Reading a binding site of grease and charge: a minibinder against a nucleotidyltransferase

The site posed a mixed chemical problem. Aromatic and aliphatic side chains on a helix offered a greasy surface, but acidic residues surrounded it, and a lysine and an arginine added positive charge nearby. A binder had to bury nonpolar surface while placing its own charges opposite the right partners. The target was a nucleotidyltransferase from Synechococcales, possibly one domain of it, and the binder was a 63-residue minibinder.

Structures and outcomes alike were computed: a structure prediction model, not a laboratory assay, stood behind every verdict, and whether any design really binds is unknown.

Target sequence: MPGSSLIPAAGVAPVAHRSDVLDRLTTDASTLRGMGLARCAVFGSFARDQAIHPESDVDLLVSFQPGRKDFDAYLELVDHLETILARRVDLVTTEGLSRHLAASVLAEALDVALGA
Starting binder: MSEEEVKEAREIFYELSEEVGAPLDKAFVERFLRGIANYEEISKDPKARRIYRIVMRRFRKRR

Backbone model:
Amino acid sequence: MPGSSLIPAAGVAPVAHRSDVLDRLTTDASTLRGMGLARCAVFGSFARDQAIHPESDVDLLVSFQPGRKDFDAYLELVDHLETILARRVDLVTTEGLSRHLAASVLAEALDVALGA
Amino acid sequence: MSEEEVKEAREIFYELSEEVGAPLDKAFVERFLRGIANYEEISKDPKARRIYRIVMRRFRKRR
Repeated sequence: MPGSSLIPAAGVAPVAHRSDVLDRLTTDASTLRGMGLARCAVFGSFARDQAIHPESDVDLLVSFQPGRKDFDAYLELVDHLETILARRVDLVTTEGLSRHLAASVLAEALDVALGA
Repeated sequence: MSEEEVKEAREIFYELSEEVGAPLDKAFVERFLRGIANYEEISKDPKARRIYRIVMRRFRKRR
């Protein structure tokens, strides 16, 4: 096999369970940090590991490193995450949590180890 | 989309813009807001299409 086959992006099966999401994000931690990510957590159906169906989005709560957040970085991160998880991603930043939703999201959020 | 749905989608775009915190070009914003009501203005700009997809996914989740 050529050495360039270490990251099989195309044809990857969609994540189906909480552990799939956590494992893929943990495996990709150095890339995610390189894209400016400081924190990443899973919430919603994948965090609860319940009511997951073929159309379910993966809900992710993220923070960017200082000075690394802009629309281009945000959009590139969404595209990258959708590629590695093989599902649509709903990417919410900590700055974007509405005050009426924040408690429920934070209560269920499962942090991904980005190499801390 | 109804007038109320367009208004909701525009509100979601403003929320997303505030969330990201970095300004988008003023002409882009004006074009994007018109494009929520008239997709033809969005369909030709890859960045606008990516943002529109995010906005509309959030819009559908609120229903």

In the starting model, binder helix 1 and the loop after it lay against target Phe71, Tyr74, Lys69 and Thr93. Binder helix 4 supplied a row of basic residues facing target acids, with Ile51 and Ile54 among them. Each mutant was compared with the template, the best design so far, and replaced it only if predicted to be better.

The first mutant combined Ala22Ser, Arg53Lys and Ile54Val. Ala22 touched target Asp70, and Ile54 packed on target Tyr74. Arg53 paired with target Asp79 and Glu82 but also sat near the like-charged Arg88. The binding call was a predicted improvement on the template, and all three substitutions were carried forward. Ser22 and Val54 kept their contacts, and Lys53 kept both salt bridges without crowding Arg88. Relief of that repulsion may have helped, though the three effects could not be separated.

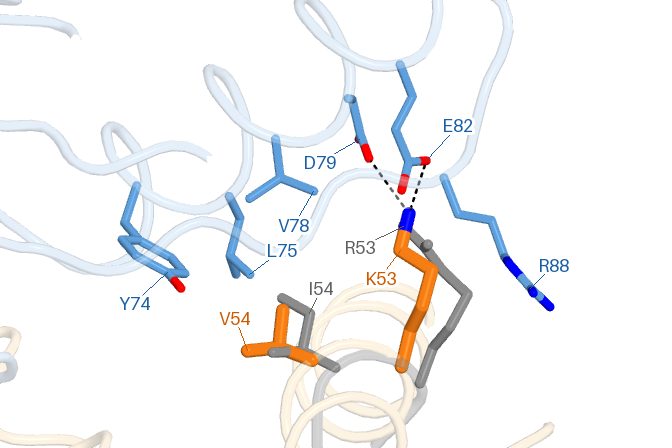
Arg53Lys and Ile54Val, with old side chains gray, new ones orange and target residues, including Tyr74, Asp79, Glu82 and Arg88, blue. Only one of the repeated predictions is pictured each time, with dashes for its possible hydrogen bonds; the discussion ignores those that don't recur across predictions.

The next mutant carried Val20Ala, Arg50Tyr and Arg62Lys. Val20 packed on target Asp70, Phe71 and Tyr74, and its backbone hydrogen-bonded to Lys69. Arg50 packed on target Leu75, hydrogen-bonded to its backbone and paired with Asp79; Arg62 had no lasting contact. Checked in silico, it looked like a severe downgrade. The model could not place the mutant reliably, so no new contacts could be read. Lost nonpolar bulk at 20 and lost charge at 50 were both plausible causes.

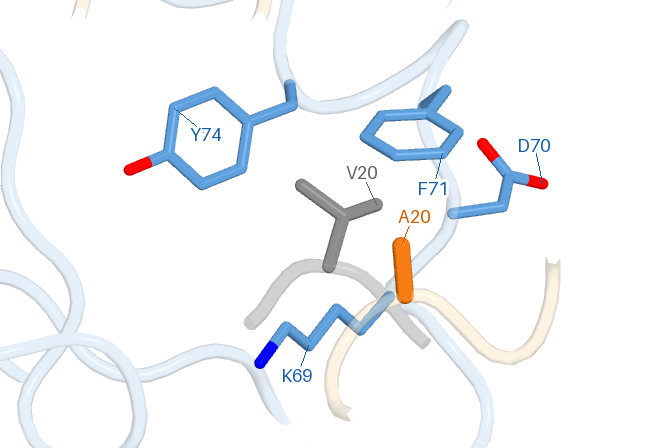
Val20Ala beside target Lys69, Asp70, Phe71 and Tyr74.

Arg63Gln changed the binder's last residue, which made no lasting contact with the target. This was probably a neutral change, by prediction. Gln63 made no lasting contact either, which fits a position outside the interface.

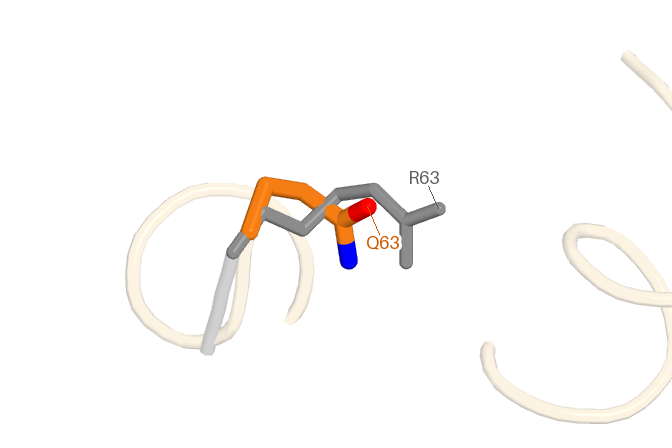
Arg63Gln, with the old binder laid onto the new pose and no target residue close enough to be drawn.

Arg57Ala altered a helix 4 residue that paired with target Glu82, packed on Arg88 despite the like charge, and hydrogen-bonded to the backbone of Val89. The binding call was weakened relative to the template, again as a prediction. Ala57 only grazed target Asp57, while binder Arg58 gained a salt bridge with target Asp90. That gain apparently did not repay the lost charge and reach.

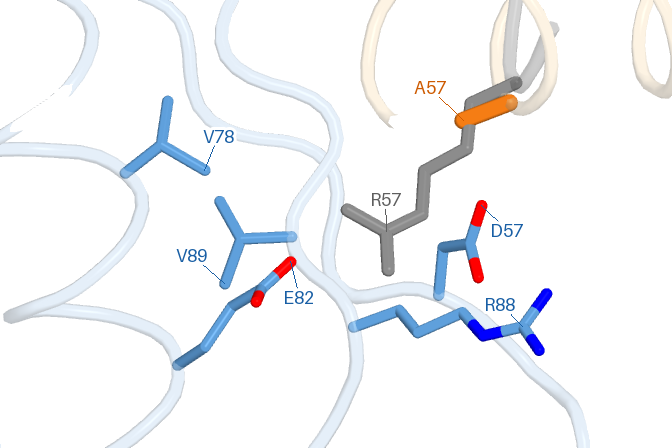
Arg57Ala near target Asp57, Glu82, Arg88 and Val89.

Glu18Pro, Arg60Trp and Arg62Tyr came together. Glu18, on helix 1, and Arg62, on helix 4, had no lasting target contact; Arg60 lay near target Arg88, like charge facing like. In silico, the mutant looked like a large downgrade. Its placement was too uncertain to interpret. Proline is poorly suited to the interior of a helix and may have disturbed helix 1, but the trial did not isolate it.

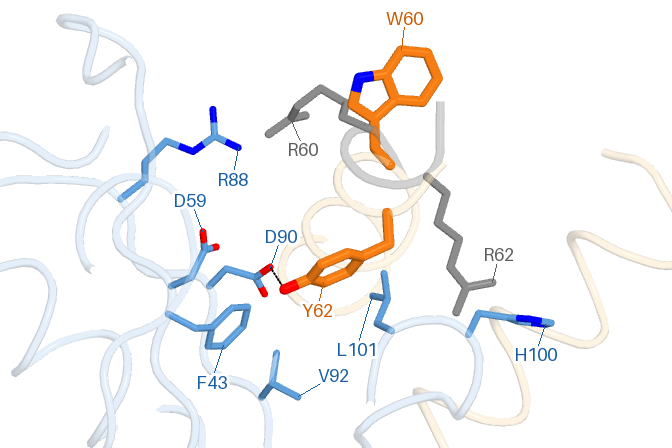
Arg60Trp and Arg62Tyr, with nearby target residues including Asp59, Arg88, Asp90 and His100.

Another mutant joined Glu18Gln, Lys47Arg and Arg58Met. Glu18 was free of lasting contacts, Lys47 formed a salt bridge with target Asp72, and Arg58 hydrogen-bonded to Tyr74 and to the backbone of Leu91. It was probably a much worse binder, according to the prediction. No dependable pose emerged. Methionine cannot replace arginine's polar contacts, which may have contributed, but the blame could not be assigned.

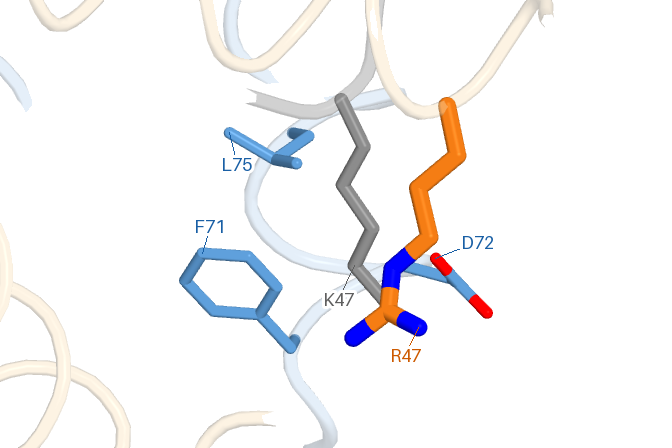
Lys47Arg near target Phe71, Asp72 and Leu75.

Glu19Met, Ile51Leu and Arg57Glu were then combined. Glu19 hydrogen-bonded through its side chain to target Thr93 and through its backbone to Lys69, and packed against Thr93, Glu95 and Gly96. Ile51 packed on Phe71 and Leu75, and Arg57 held the contacts already described. The binding call was strongly weakened relative to the template, as predicted. The new arrangement could not be modelled with confidence. Reversing the charge at 57, opposite target Glu82, was a likely liability among the three.

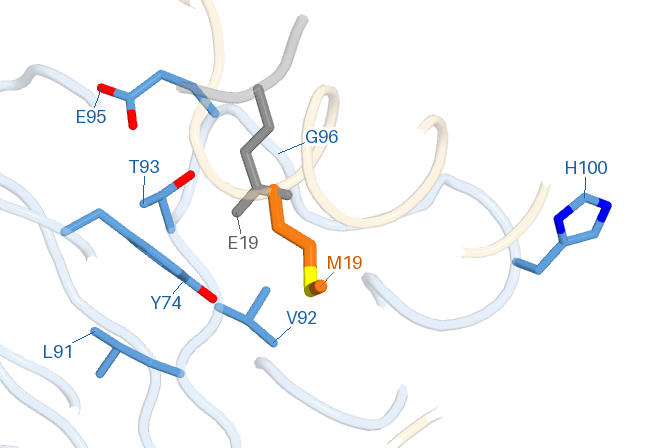
Glu19Met beside target Thr93, Glu95, Gly96 and neighboring residues.

Glu18Lys reversed the charge at a helix 1 position with no lasting target contact. Checked in silico, it looked like a wash. Lys18 also remained without a steady partner, consistent with a position that tolerates this change in charge.

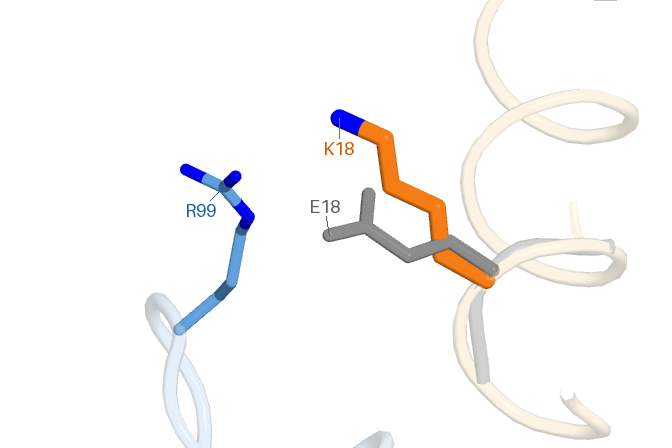
Glu18Lys, with target Arg99 nearby.

Arg62Met replaced a charged residue near the end of helix 4 that made no lasting contact. It was probably a worse binder, by prediction. Met62 made no lasting contact either, so the interface did not explain the loss.

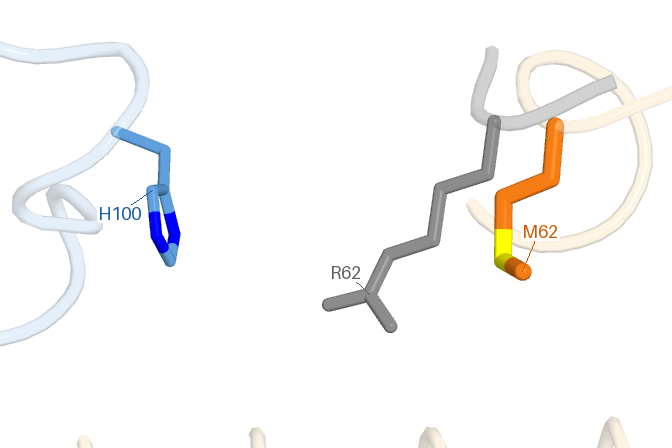
Arg62Met, with target His100 nearby.

Gly21Phe put a large aromatic ring in the loop after helix 1, where glycine had only brushed target Lys69. The binding call was far weaker than the template's, in the model's estimate. Phe21 did pack on target Lys69 and Glu95, but the backbone hydrogen bond from binder Val20 to Lys69 disappeared. The bulky ring may have disturbed the fit of this loop, at a cost its new contacts did not cover.

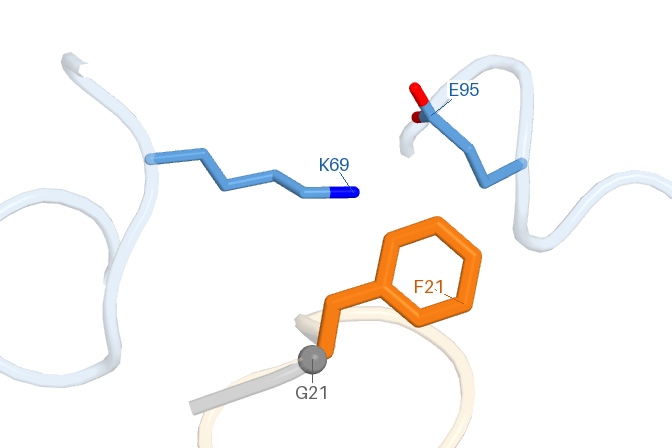
Gly21Phe against target Lys69 and Glu95.

Val20Ala was next tested alone, removing part of the side chain that packed on target Asp70, Phe71 and Tyr74. In silico, it looked like a large downgrade. The pose was again unreliable. This substitution alone was therefore enough for a heavy predicted loss, probably because alanine filled less of the nonpolar surface.

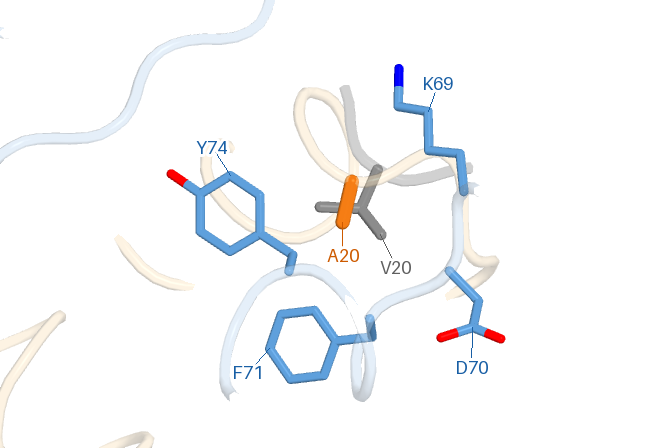
Val20Ala, tested alone, beside target Lys69, Asp70, Phe71 and Tyr74.

Ser17Trp and Arg58Trp formed a double mutant. Ser17 packed on target Phe71, while Arg58 hydrogen-bonded to Tyr74 and to the backbone of Leu91. It was probably a much worse binder, the prediction indicated. Trp17 still met Phe71, but Trp58 only skimmed Tyr74, Asp90 and Leu91, and binder Val20 lost its backbone hydrogen bond to Lys69. The bulk of two tryptophans may have upset the fit, though neither was isolated.

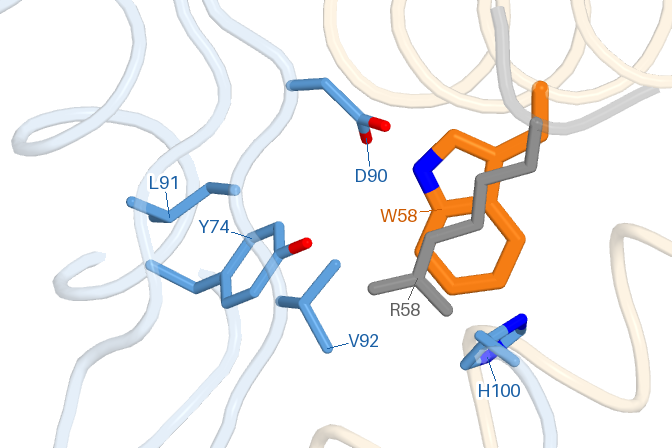
Arg58Trp near target Tyr74, Asp90 and Leu91.

Leu24Ile, Ile51Phe and Val54Tyr changed three nonpolar contacts: Leu24 with target Phe71, Ile51 with Phe71 and Leu75, and Val54 with Tyr74. The binding call was much weakened relative to the template, as computed. No trustworthy pose was available. Two added aromatic rings may have been too large for the space, but the triple change left this unresolved.

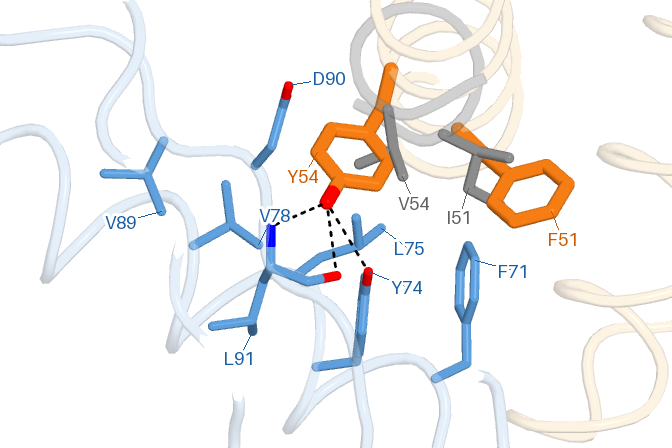
Ile51Phe and Val54Tyr near target Phe71, Tyr74, Leu75 and neighboring residues.

Glu15Arg and Arg57Gln came as a pair. Glu15 had no lasting target contact; Arg57 again paired with Glu82, packed on Arg88 and bonded to the backbone of Val89. In silico, the pair looked like a severe downgrade. Arg15 stayed without a contact. Gln57 kept its contacts with Arg88 and Val89 and hydrogen-bonded to target Asp57, but neutral glutamine could not keep the salt bridge with Glu82. That loss may have mattered, although the effect of Glu15Arg was not separated.

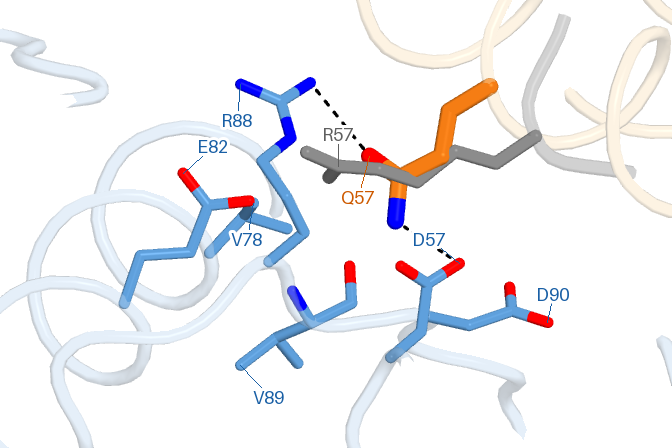
Arg57Gln near target Asp57, Glu82, Arg88 and Val89.

Gly35Asp lay on binder helix 2, away from any lasting target contact. It was probably a better binder, by prediction, and was carried forward. Asp35 touched nothing on the target, so the contacts gave no reason for the gain.

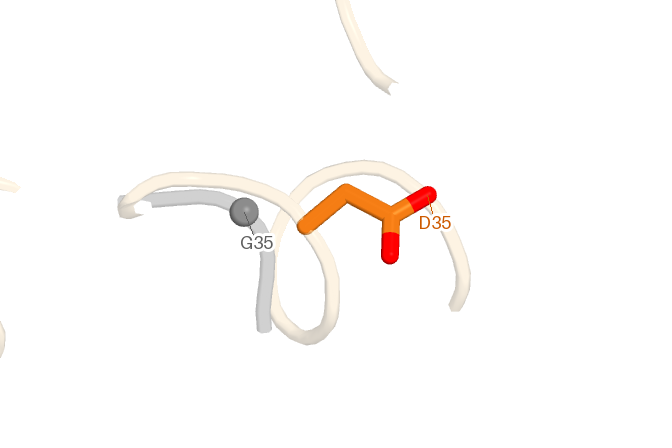
Gly35Asp, with no target residue close enough to be drawn.

Glu19Phe and Leu24Ile were combined. Glu19 supplied the side-chain hydrogen bonds to target Thr93 as well as the backbone bond to Lys69, and Leu24 packed on Phe71. The binding call was far weaker than the template's, as modelled. The pose was not dependable. Phenylalanine cannot make glutamate's side-chain hydrogen bonds, a plausible but unisolated cause.

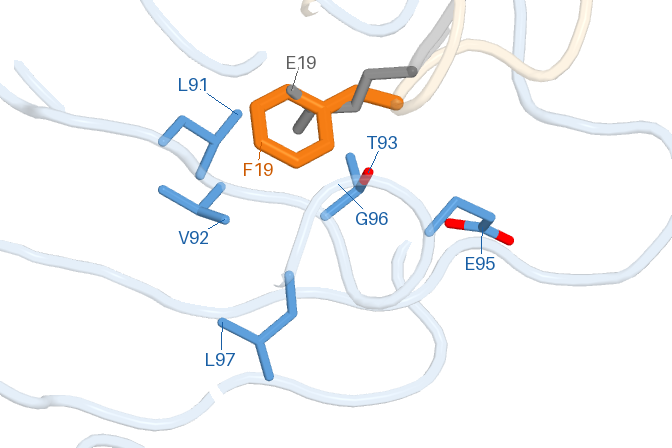
Glu19Phe, laid onto the earlier design's pose, near target Thr93, Glu95 and Gly96.

Glu19Ser and Gly21Tyr altered the same region. Glu19 made the Thr93 and Lys69 contacts just described, and Gly21 only grazed Lys69. Checked in silico, the mutant looked like a large downgrade. Ser19 made backbone hydrogen bonds to Lys69 and Thr93 but lost the side-chain ones; Tyr21 gained little, and the backbone bond from Val20 to Lys69 vanished. Serine's shorter reach may have contributed, alongside the added bulk at 21.

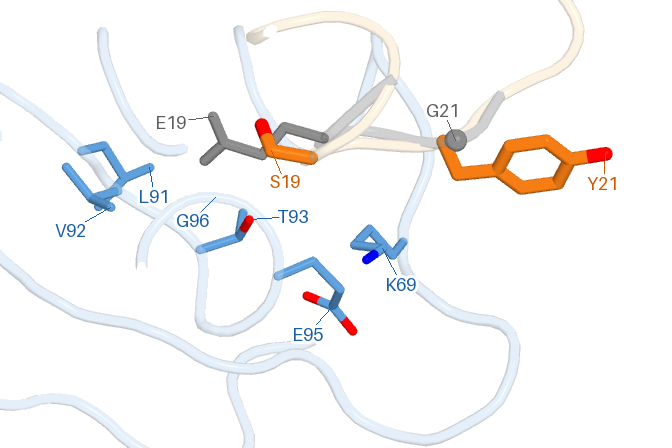
Glu19Ser and Gly21Tyr near target Lys69, Thr93, Glu95 and Gly96.

Ser17Ile and Val20Ile enlarged two helix 1 side chains facing target Phe71, with Val20 also reaching Asp70 and Tyr74. It was probably a better binder, by prediction, and became the template. Both isoleucines kept the earlier contacts, Ser22 gained a hydrogen bond to the backbone of Phe71, and Lys61 packed on target Asp57. Added nonpolar surface beside Phe71 probably helped, though the two substitutions shared the credit.

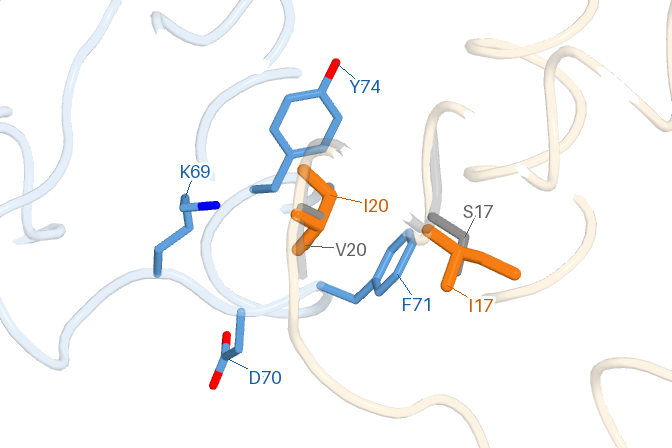
Ser17Ile and Val20Ile beside target Lys69, Asp70, Phe71 and Tyr74.

This last mutant was the best design overall, predicted to be far better than the start. It carried Ser17Ile, Val20Ile, Ala22Ser, Gly35Asp, Arg53Lys and Ile54Val.

Final binder: MSEEEVKEAREIFYELIEEIGSPLDKAFVERFLRDIANYEEISKDPKARRIYKVVMRRFRKRR

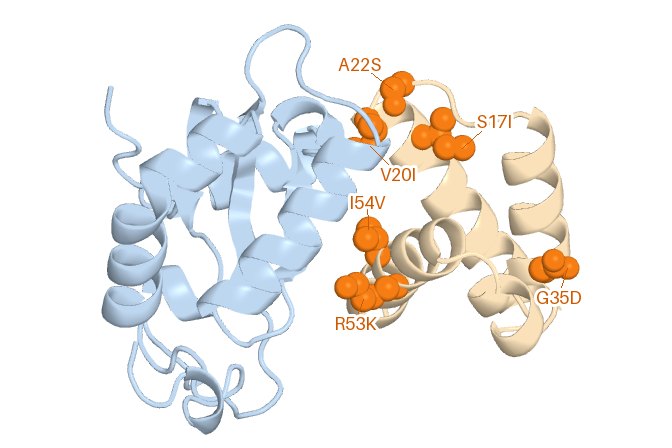
The whole final complex, with the target pale blue, the binder pale orange and the side chains that differ from the start shown as orange spheres.

Taken together, the predictions favored a binder that matched grease with grease and acid with base. Toward target Phe71, Tyr74 and Leu75, they favored compact nonpolar side chains at binder positions 16, 17, 20, 24, 51 and 54. Position 20 gave the clearest lesson: alanine alone was heavily penalized, whereas isoleucine appeared in an improved pair. Larger aromatics at 17, 51 and 54 appeared only in losing combinations, so caution there remained provisional.

Toward the target's acids, the modelled interface used basic residues at 47, 50, 53, 57, 58 and 61. Arginine at 57 had the firmest support, since alanine alone weakened the prediction; lysine at 53 was acceptable within an improved trio. Glutamate at 19 suited Thr93, and every replacement tried there fell in a losing combination. Glycine at 21 was favored over phenylalanine, which was costly even alone. Positions 18 and 63 tolerated the single changes tested, but 35 and 62 showed that residues without target contacts could still shift the prediction for reasons the interface did not reveal.